Client: How does a small protein grip a site that mixes greasy side chains, charged residues and flexible chain ends? The target is the cyanophage baseplate Pam3 plug gp18 domain-containing protein from Thorsellia anophelis DSM 18579, possibly just one domain of it.

The target sequence is: MLKIPLDRDAYFQQSFELSPDYRIQITFRFNSIATDWMIDVFDYHLQRYVAQGVALVVGVPLLWRHPIDYFFLLNDLSGLDIDPFSVNDLANRFEFYVLMKNELKA

The starting design, a 79-residue minibinder, is: SLSLRFPGLDFDPHDQGKAAEVALTRMLAAYFAEQGNEEMAEALRELAREIAASRSDEERDRWMGRVIRKLIEWAEENQ

Backbone model:
Amino acid sequence: MLKIPLDRDAYFQQSFELSPDYRIQITFRFNSIATDWMIDVFDYHLQRYVAQGVALVVGVPLLWRHPIDYFFLLNDLSGLDIDPFSVNDLANRFEFYVLMKNELKA
Amino acid sequence: SLSLRFPGLDFDPHDQGKAAEVALTRMLAAYFAEQGNEEMAEALRELAREIAASRSDEERDRWMGRVIRKLIEWAEENQ
């Protein structure tokens, strides 16, 4: 599993390899109208967005049911388990993980 | 980066049904019991029962999220 760096900006991108030659890009964006964070996930191996406008919800396996080989977990370090609702709280309270689904098998 | 590898687990990552999630969580519990970590094993058995008893996909996903969080916390403390 990988811990994805979180920036203090209302809009940022993180690109990295899940495995050799398997690259994704995640766009993080704060929606000031809904007061929530959203992600868009572009998969360079599949050459498409696998998700767009997915709300960052704490404590649920994001994209777990999608027909892709990975998923995400947002963890609230405060233990309050309150979804991020401001520009400053994402990087300050949370850790964000990507896991390969096959990490859960031998 | 941390690694979540559990030798001996046979899990189909594309089977996302309730029965598959319960089976995965029970296999993880058995892994930790065999390692002598009964606290983790019992927590995972309880989570498997909660997944099985769930009445909606949203409820099931929250319990599955708790399973994954337990594994992450263990990995950060023990690897």
């Amino acid at each position: 599993m990988l811990k994805i760096p979180l920036d203090r900006d209302a809009y940022f991108q993180q690109s990295f390899e899940l495995s050799p030659d398997y690259r994704i890009q995640i766009t993080f964006r704060f929606n000031s109208i809904a007061t929530d964070w959203m992600i868009d996930v572009f998969d360079y191996h599949l050459q498409r967005y696998v998700a767009q406008g997915v709300a960052l919800v704490v404590g649920v396996p994001l994209l777990w049911r999608h027909p892709i080989d990975y998923f995400f977990l947002l963890n609230d370090l405060s233990g309050l388990d309150i979804d991020p609702f401001s520009v400053n709280d994402l990087a300050n309270r949370f850790e964000f993980y990507v896991l390969m689904k096959n990490e859960l098998k031998a | 980066s941390l690694s979540l590898r559990f030798p001996g687990l046979d899990f189909d990552p594309h089977d996302q049904g309730k029965a598959a999630e319960v089976a995965l969580t029970r296999m993880l519990a058995a892994y930790f019991a065999e390692q002598g970590n009964e606290e983790m094993a019992e927590a995972l058995r309880e989570l498997a029962r909660e997944i099985a008893a769930s009445r909606s996909d949203e409820e099931r996903d929250r319990w599955m999220g708790r399973v994954i969080r337990k594994l992450i916390e263990w990995a950060e403390e023990n690897q």

Consultant: It has to cover nonpolar surface while finding partners for any polar groups it buries. All the structures and binding outcomes here are computed predictions, not assay measurements.

In the starting design, the binder's N-terminal loop reaches both ends of the target chain and target Trp64. Binder helix 3 lies across target Phe71, Leu73, Tyr97 and Leu99, with charged contacts on either side. Each mutant is made from the best design so far, the incumbent, and compared with it.

Client: Is Arg60→Gln + Ile72→Ala a gain-of-affinity pair?

Consultant: No, predicted affinity falls sharply, and the mutant has no reliable pose. Both sites are in helix 3. Binder Arg60 sits near the like-charged target Arg65, while Ile72 nestles against target Met1, Leu73 and Tyr97. Alanine would leave that nonpolar patch underfilled, a plausible cause, though the edits are not separated.

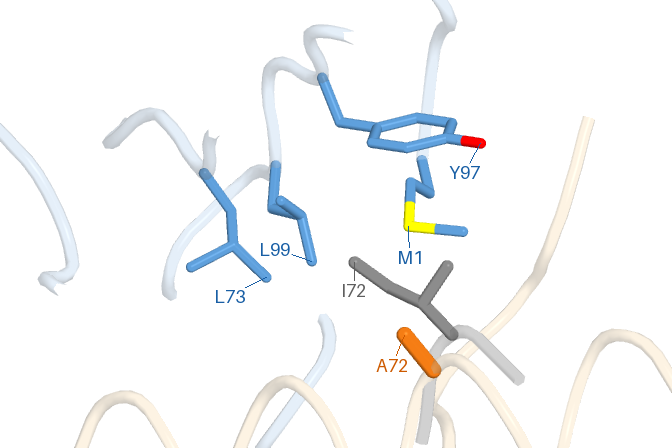
Ile72→Ala is shown near target Met1, Leu73, Tyr97 and Leu99, with the old side chain gray, the new one orange and target residues blue. Throughout, dashed lines are the polar contacts of just the one model drawn; some don't hold up in repeat predictions, and the text doesn't count them.

Client: Tell me whether Phe11→Glu leaves binding better or worse.

Consultant: Worse, by prediction. The ring of this loop residue lies against target Trp64, Leu104 and Lys105, whereas glutamate finds no lasting partner. Binder Pro13 also loses touch with target Lys101. A carboxylate is costly to bury and probably cannot replace a broad nonpolar face, even with lysines nearby.

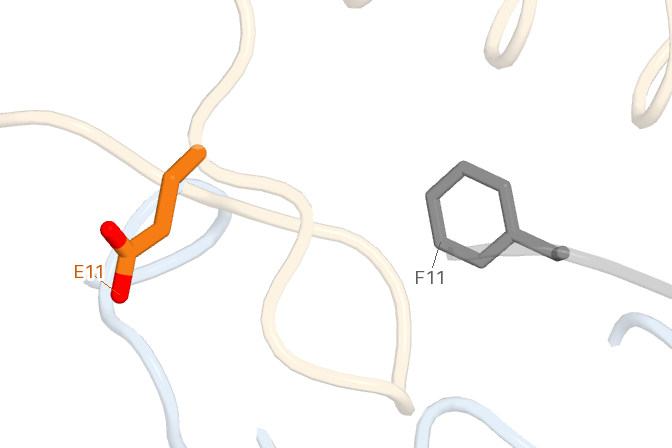
Phe11→Glu is shown with the old binder laid onto the new pose and no target residue close enough to draw.

Client: Would the Arg66→Ser mutant outcompete the incumbent for the target?

Consultant: Plausibly not; they look evenly matched in the prediction. Arginine and serine alike only graze target Gly59 from helix 3, so there seems little to lose. The salt bridge from binder Glu76 to target Lys3 disappears without an evident penalty. Arg66 stays.

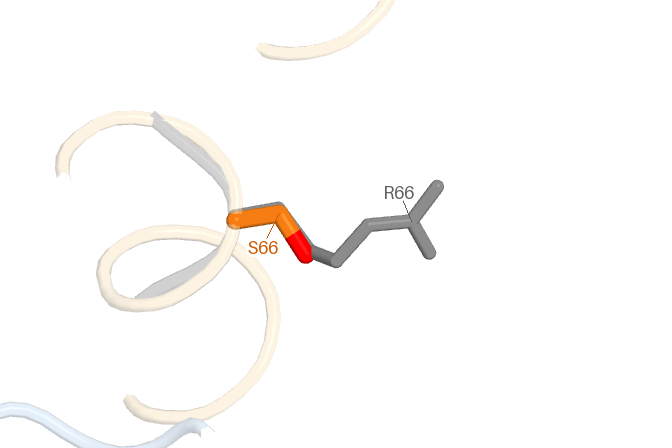
Arg66→Ser is shown with no target residue close enough to draw.

Client: Does Asp61→Ser raise affinity?

Consultant: No, it reduces predicted affinity. Binder Asp61, in helix 3, forms a salt bridge with target Arg65. Serine still hydrogen-bonds to that arginine but cannot offset its charge. That may matter especially with the binder's own Arg60 so close.

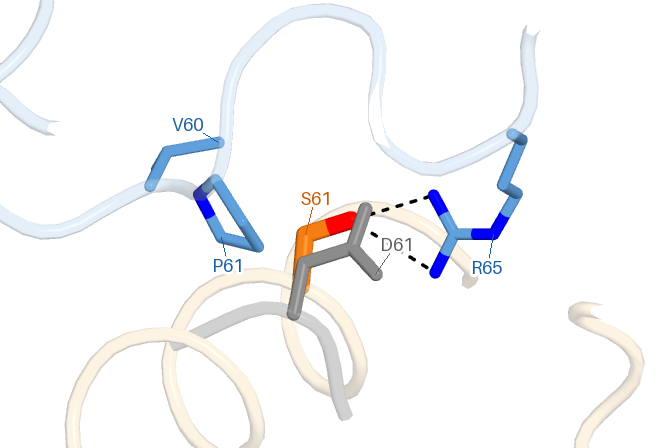
Asp61→Ser is shown beside target Val60, Pro61 and Arg65.

Client: Does Leu9→Val + Gln16→Thr leave binding better or worse?

Consultant: Better, as modelled, and this becomes the incumbent. Both sites are in the binder's loop. Valine keeps leucine's contact with target Lys105 and its backbone hydrogen bond to target Ala106. Threonine gives up glutamine's hydrogen bond to target Trp64 but rests against both Trp64 and Arg65.

Binder Asp57 gains a backbone hydrogen bond with target Arg65, while binder His14 loses its bond to target Asp69. The shorter, beta-branched side chains may settle the loop, but neither edit can be credited alone.

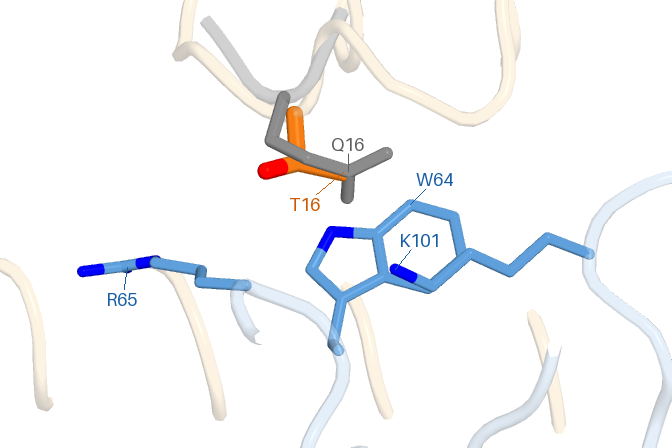
Gln16→Thr is shown with target Trp64, Arg65 and Lys101.

Client: Would Glu21→Gln outcompete this incumbent?

Consultant: No, it would be expected to lose. From helix 1, binder Glu21 hydrogen-bonds to target Trp64, which glutamine only brushes. A carboxylate is probably the stronger acceptor for the indole NH. Binder Ile72 also slips away from target Leu73 and Leu99.

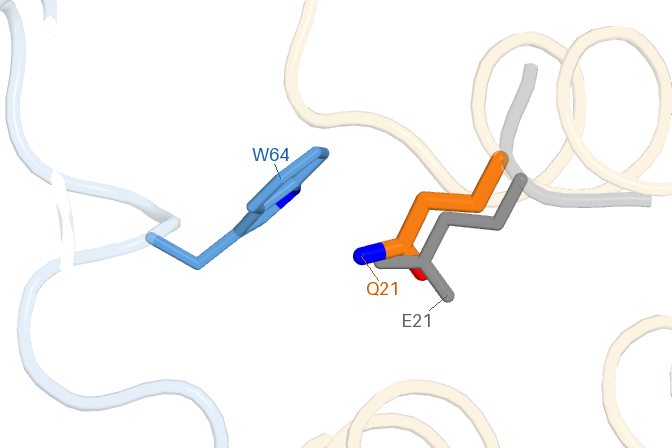
Glu21→Gln is shown next to target Trp64.

Client: Is Leu2→Tyr a gain-of-affinity edit?

Consultant: Yes, predicted affinity improves, and Tyr2 is carried forward. Near the binder's N-terminus, either residue leans on target Met1 and shares a backbone hydrogen bond with it. An aromatic ring may suit methionine better, though the unchanged local contacts leave that uncertain. Farther along, binder Phe6 gains a backbone hydrogen bond with target Lys105, while binder Leu24 loses contact with target Leu104.

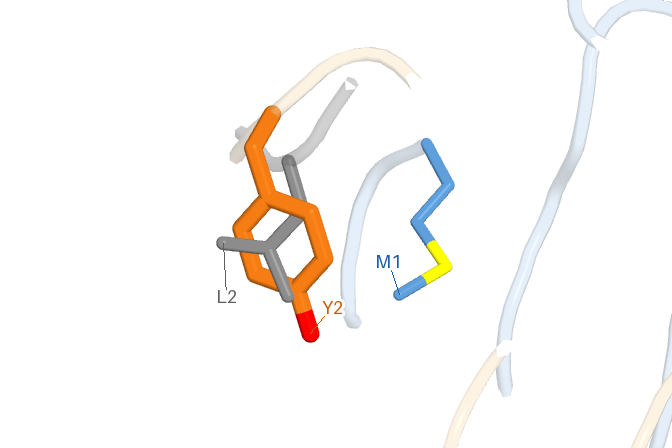
Leu2→Tyr is shown beside target Met1.

Client: Tell me how Phe6→Met leaves binding.

Consultant: It is predicted to be worse. Binder Phe6 sets its ring against target Leu104 while its backbone pairs with target Lys105 and Ala106. Methionine loses all of this and merely skims target Glu103. Being hydrophobic is apparently not enough; a flat, rigid ring may hold this stretch of loop in register.

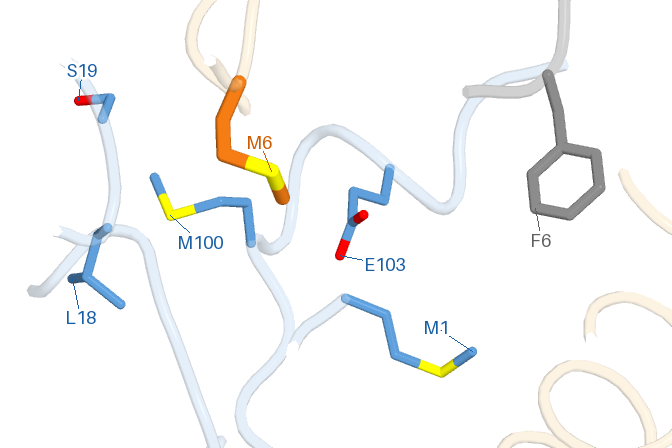
Phe6→Met is shown with the old binder laid onto the new pose, near target Met1, Leu18, Ser19, Met100 and Glu103.

Client: Would Pro7→Leu outcompete the incumbent?

Consultant: No, plausibly it would lose, going by the prediction. Both residues make only glancing contact with target Ala106, and the mutant even gains contacts elsewhere, so the interface does not explain the result. Proline may help by restricting the loop's backbone next to Phe6.

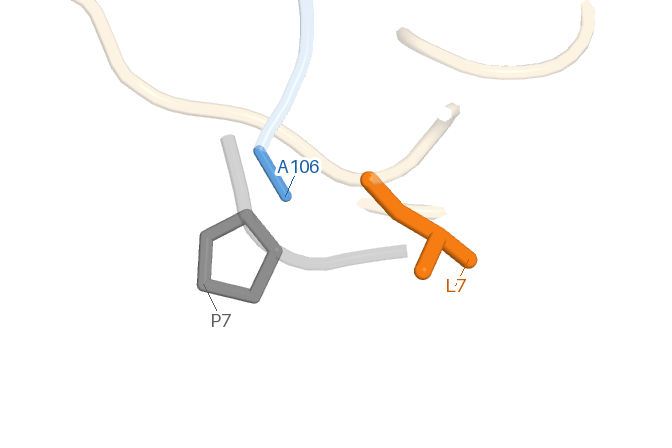
Pro7→Leu is shown near target Ala106.

Client: Does Phe11→Ile + Glu76→Trp increase affinity?

Consultant: No, computed affinity drops. At the end of helix 3, tryptophan keeps Glu76's hydrogen bond to target Tyr97, removes its proximity to the like-charged target Glu95, and lies against target Met1 and Tyr97. In the loop, however, isoleucine loses Phe11's contact with target Leu104 and scarcely reaches target Lys105. Backbone bonds from binder Arg5 and Phe6 to target Glu103 and Lys105 go too. Losing the ring would fit the Phe11→Glu result, but tryptophan's own effect remains unknown.

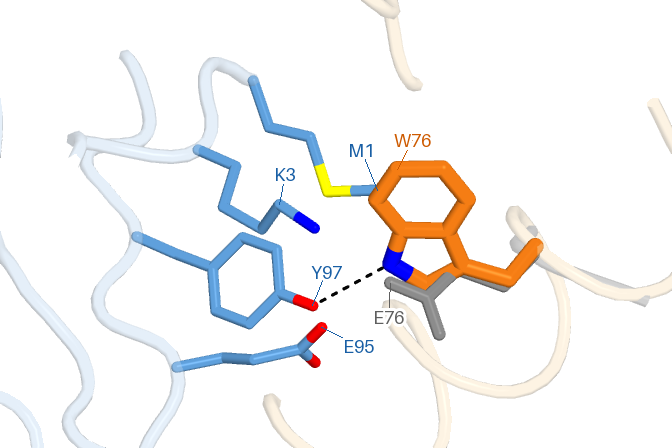
Glu76→Trp is shown among target Met1, Lys3, Glu95 and Tyr97.

Client: Is binding better or worse with Arg5→Gly?

Consultant: Better, according to the prediction, so Gly5 joins the incumbent. This loop position bonds to target Glu103 through its backbone, which glycine does too. Binder Leu4 gains a backbone hydrogen bond to that glutamate, and binder Pro13 and Leu24 now meet target Asn102 and Leu104, respectively. Glycine's freedom may let the loop follow the target's tail more closely. Binder Glu76 meanwhile loses both its bond to target Tyr97 and its unfavorable approach to target Glu95.

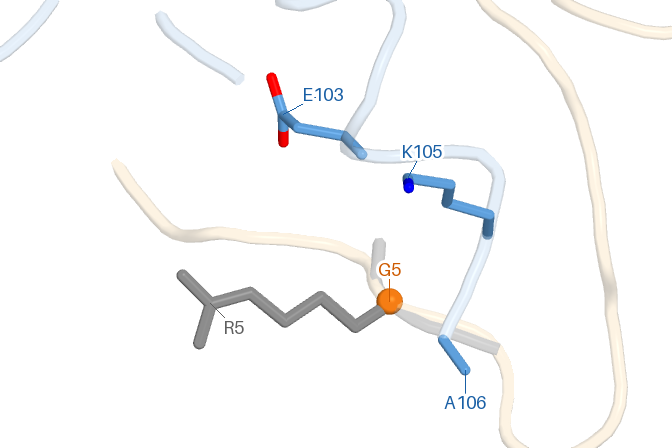
Arg5→Gly is shown alongside target Glu103, Lys105 and Ala106.

Client: Would Phe6→Tyr + Ile72→Asn outcompete that design?

Consultant: No, it would be expected to lose badly, and no dependable pose emerges. Both edits add polar groups at nonpolar contacts: binder Phe6 against target Leu104, and binder Ile72 against target Met1, Leu73 and Tyr97. This mutant cannot tell us how they share the blame.

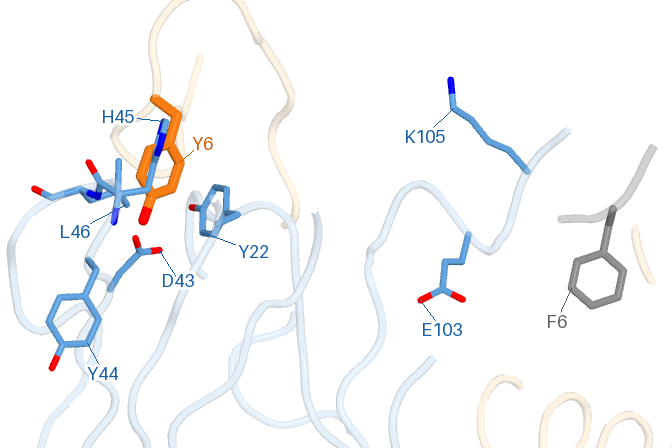
Phe6→Tyr is shown with the mutant laid onto the earlier design's pose, near target Tyr22, Asp43, Tyr44, His45, Leu46, Glu103 and Lys105.

Client: Is Phe6→Tyr alone a gain-of-affinity edit?

Consultant: No, it greatly reduces predicted affinity. Tyrosine keeps no stable contact with the target, and binder Ser1 and Tyr2 let go of target Leu2 and Met1. The added hydroxyl may lack room or a partner where the ring sits. This edit suffices for a large loss, so the preceding mutant says little about Asn72.

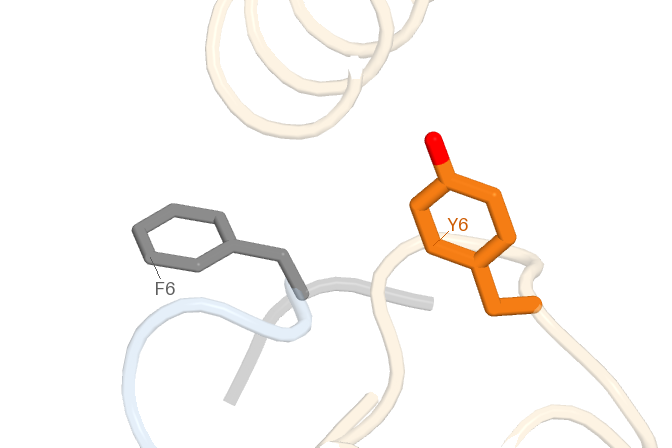
Phe6→Tyr is shown with the old binder laid onto the new pose and no target residue within drawing range.

Client: Tell me whether Phe6→His leaves binding better or worse.

Consultant: Far worse, as computed. Histidine only grazes target Leu104 and Ala106, without phenylalanine's backbone bonds, and binder Leu4 and Gly5 lose theirs to target Glu103. Its ring is flat but smaller and polar. Taken with methionine and tyrosine, this suggests the site needs both phenylalanine's shape and its nonpolar character.

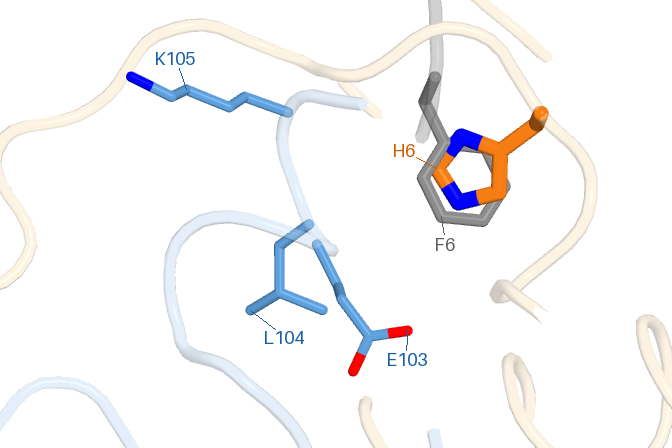
Phe6→His is shown beside target Glu103, Leu104 and Lys105.

Client: Would Tyr2→Leu + Thr16→Ser outcompete the incumbent?

Consultant: No, the prediction has it losing. Leucine keeps tyrosine's contacts with target Met1. Serine, lacking threonine's methyl group, leaves target Trp64 and touches target Arg65 instead. Backbone bonds from binder Leu4 and Phe6 to the target's tail also disappear. Since the first edit undoes an earlier predicted gain, the loss need not come from serine.

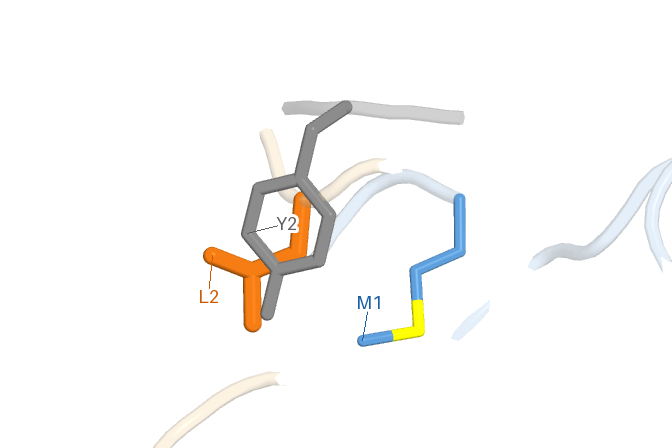
Tyr2→Leu is shown next to target Met1.

Client: Does Glu76→Asp raise affinity?

Consultant: No, modelled affinity declines. Binder Glu76 now rests against target Met1, while aspartate hardly reaches target Met1 or Tyr97. The charge is the same, so length probably matters. Binder Phe6 also loses its backbone bond to target Lys105, and binder Pro13 and Leu24 lose contacts with the target's tail.

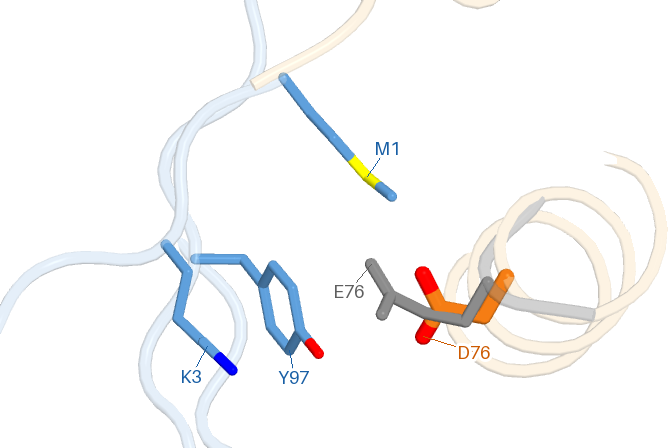
Glu76→Asp is shown near target Met1, Lys3 and Tyr97.

Client: Which design is best overall, and what does this target want from a binder?

Consultant: The best carries Leu2→Tyr + Arg5→Gly + Leu9→Val + Gln16→Thr, all in the N-terminal loop. It is predicted to bind far better than the start, with a confidently modelled interface.

Its sequence is: SYSLGFPGVDFDPHDTGKAAEVALTRMLAAYFAEQGNEEMAEALRELAREIAASRSDEERDRWMGRVIRKLIEWAEENQ

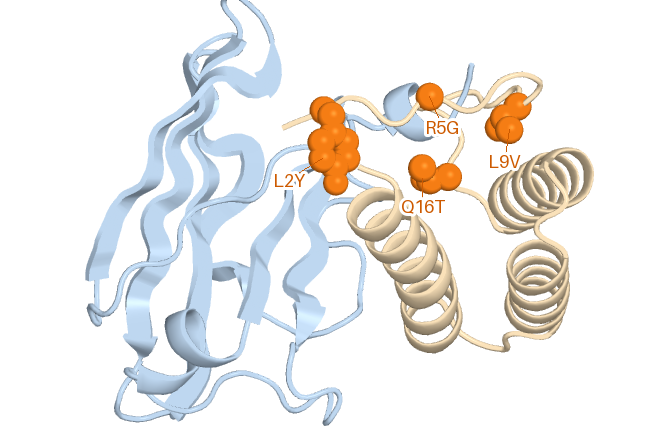
The whole final complex is shown with the target pale blue, the binder pale orange and side chains that differ from the start as orange spheres.

Consultant: The predictions favor a loop whose backbone pairs with the target's tail at Glu103, Lys105 and Ala106. On the binder, that means glycine at 5, proline at 7 and, most clearly, phenylalanine at 6 against target Leu104. They also favor Tyr2 beside target Met1, Phe11 against target Trp64 and Leu104, and Val9 with Thr16 as a pair.

In helix 3, binder Ile68 and Ile72 cover the nonpolar patch around target Leu73, although neither is tested alone. Around it, the predictions favor acidic side chains: binder Glu21 for target Trp64, Asp61 for target Arg65, and Glu76 with enough reach for target Met1. Binder position 66 tolerates serine.

They argue against neutralizing Glu21 or Asp61, shortening Glu76, putting an acid at binder position 11, or replacing Phe6, even with a close chemical relative.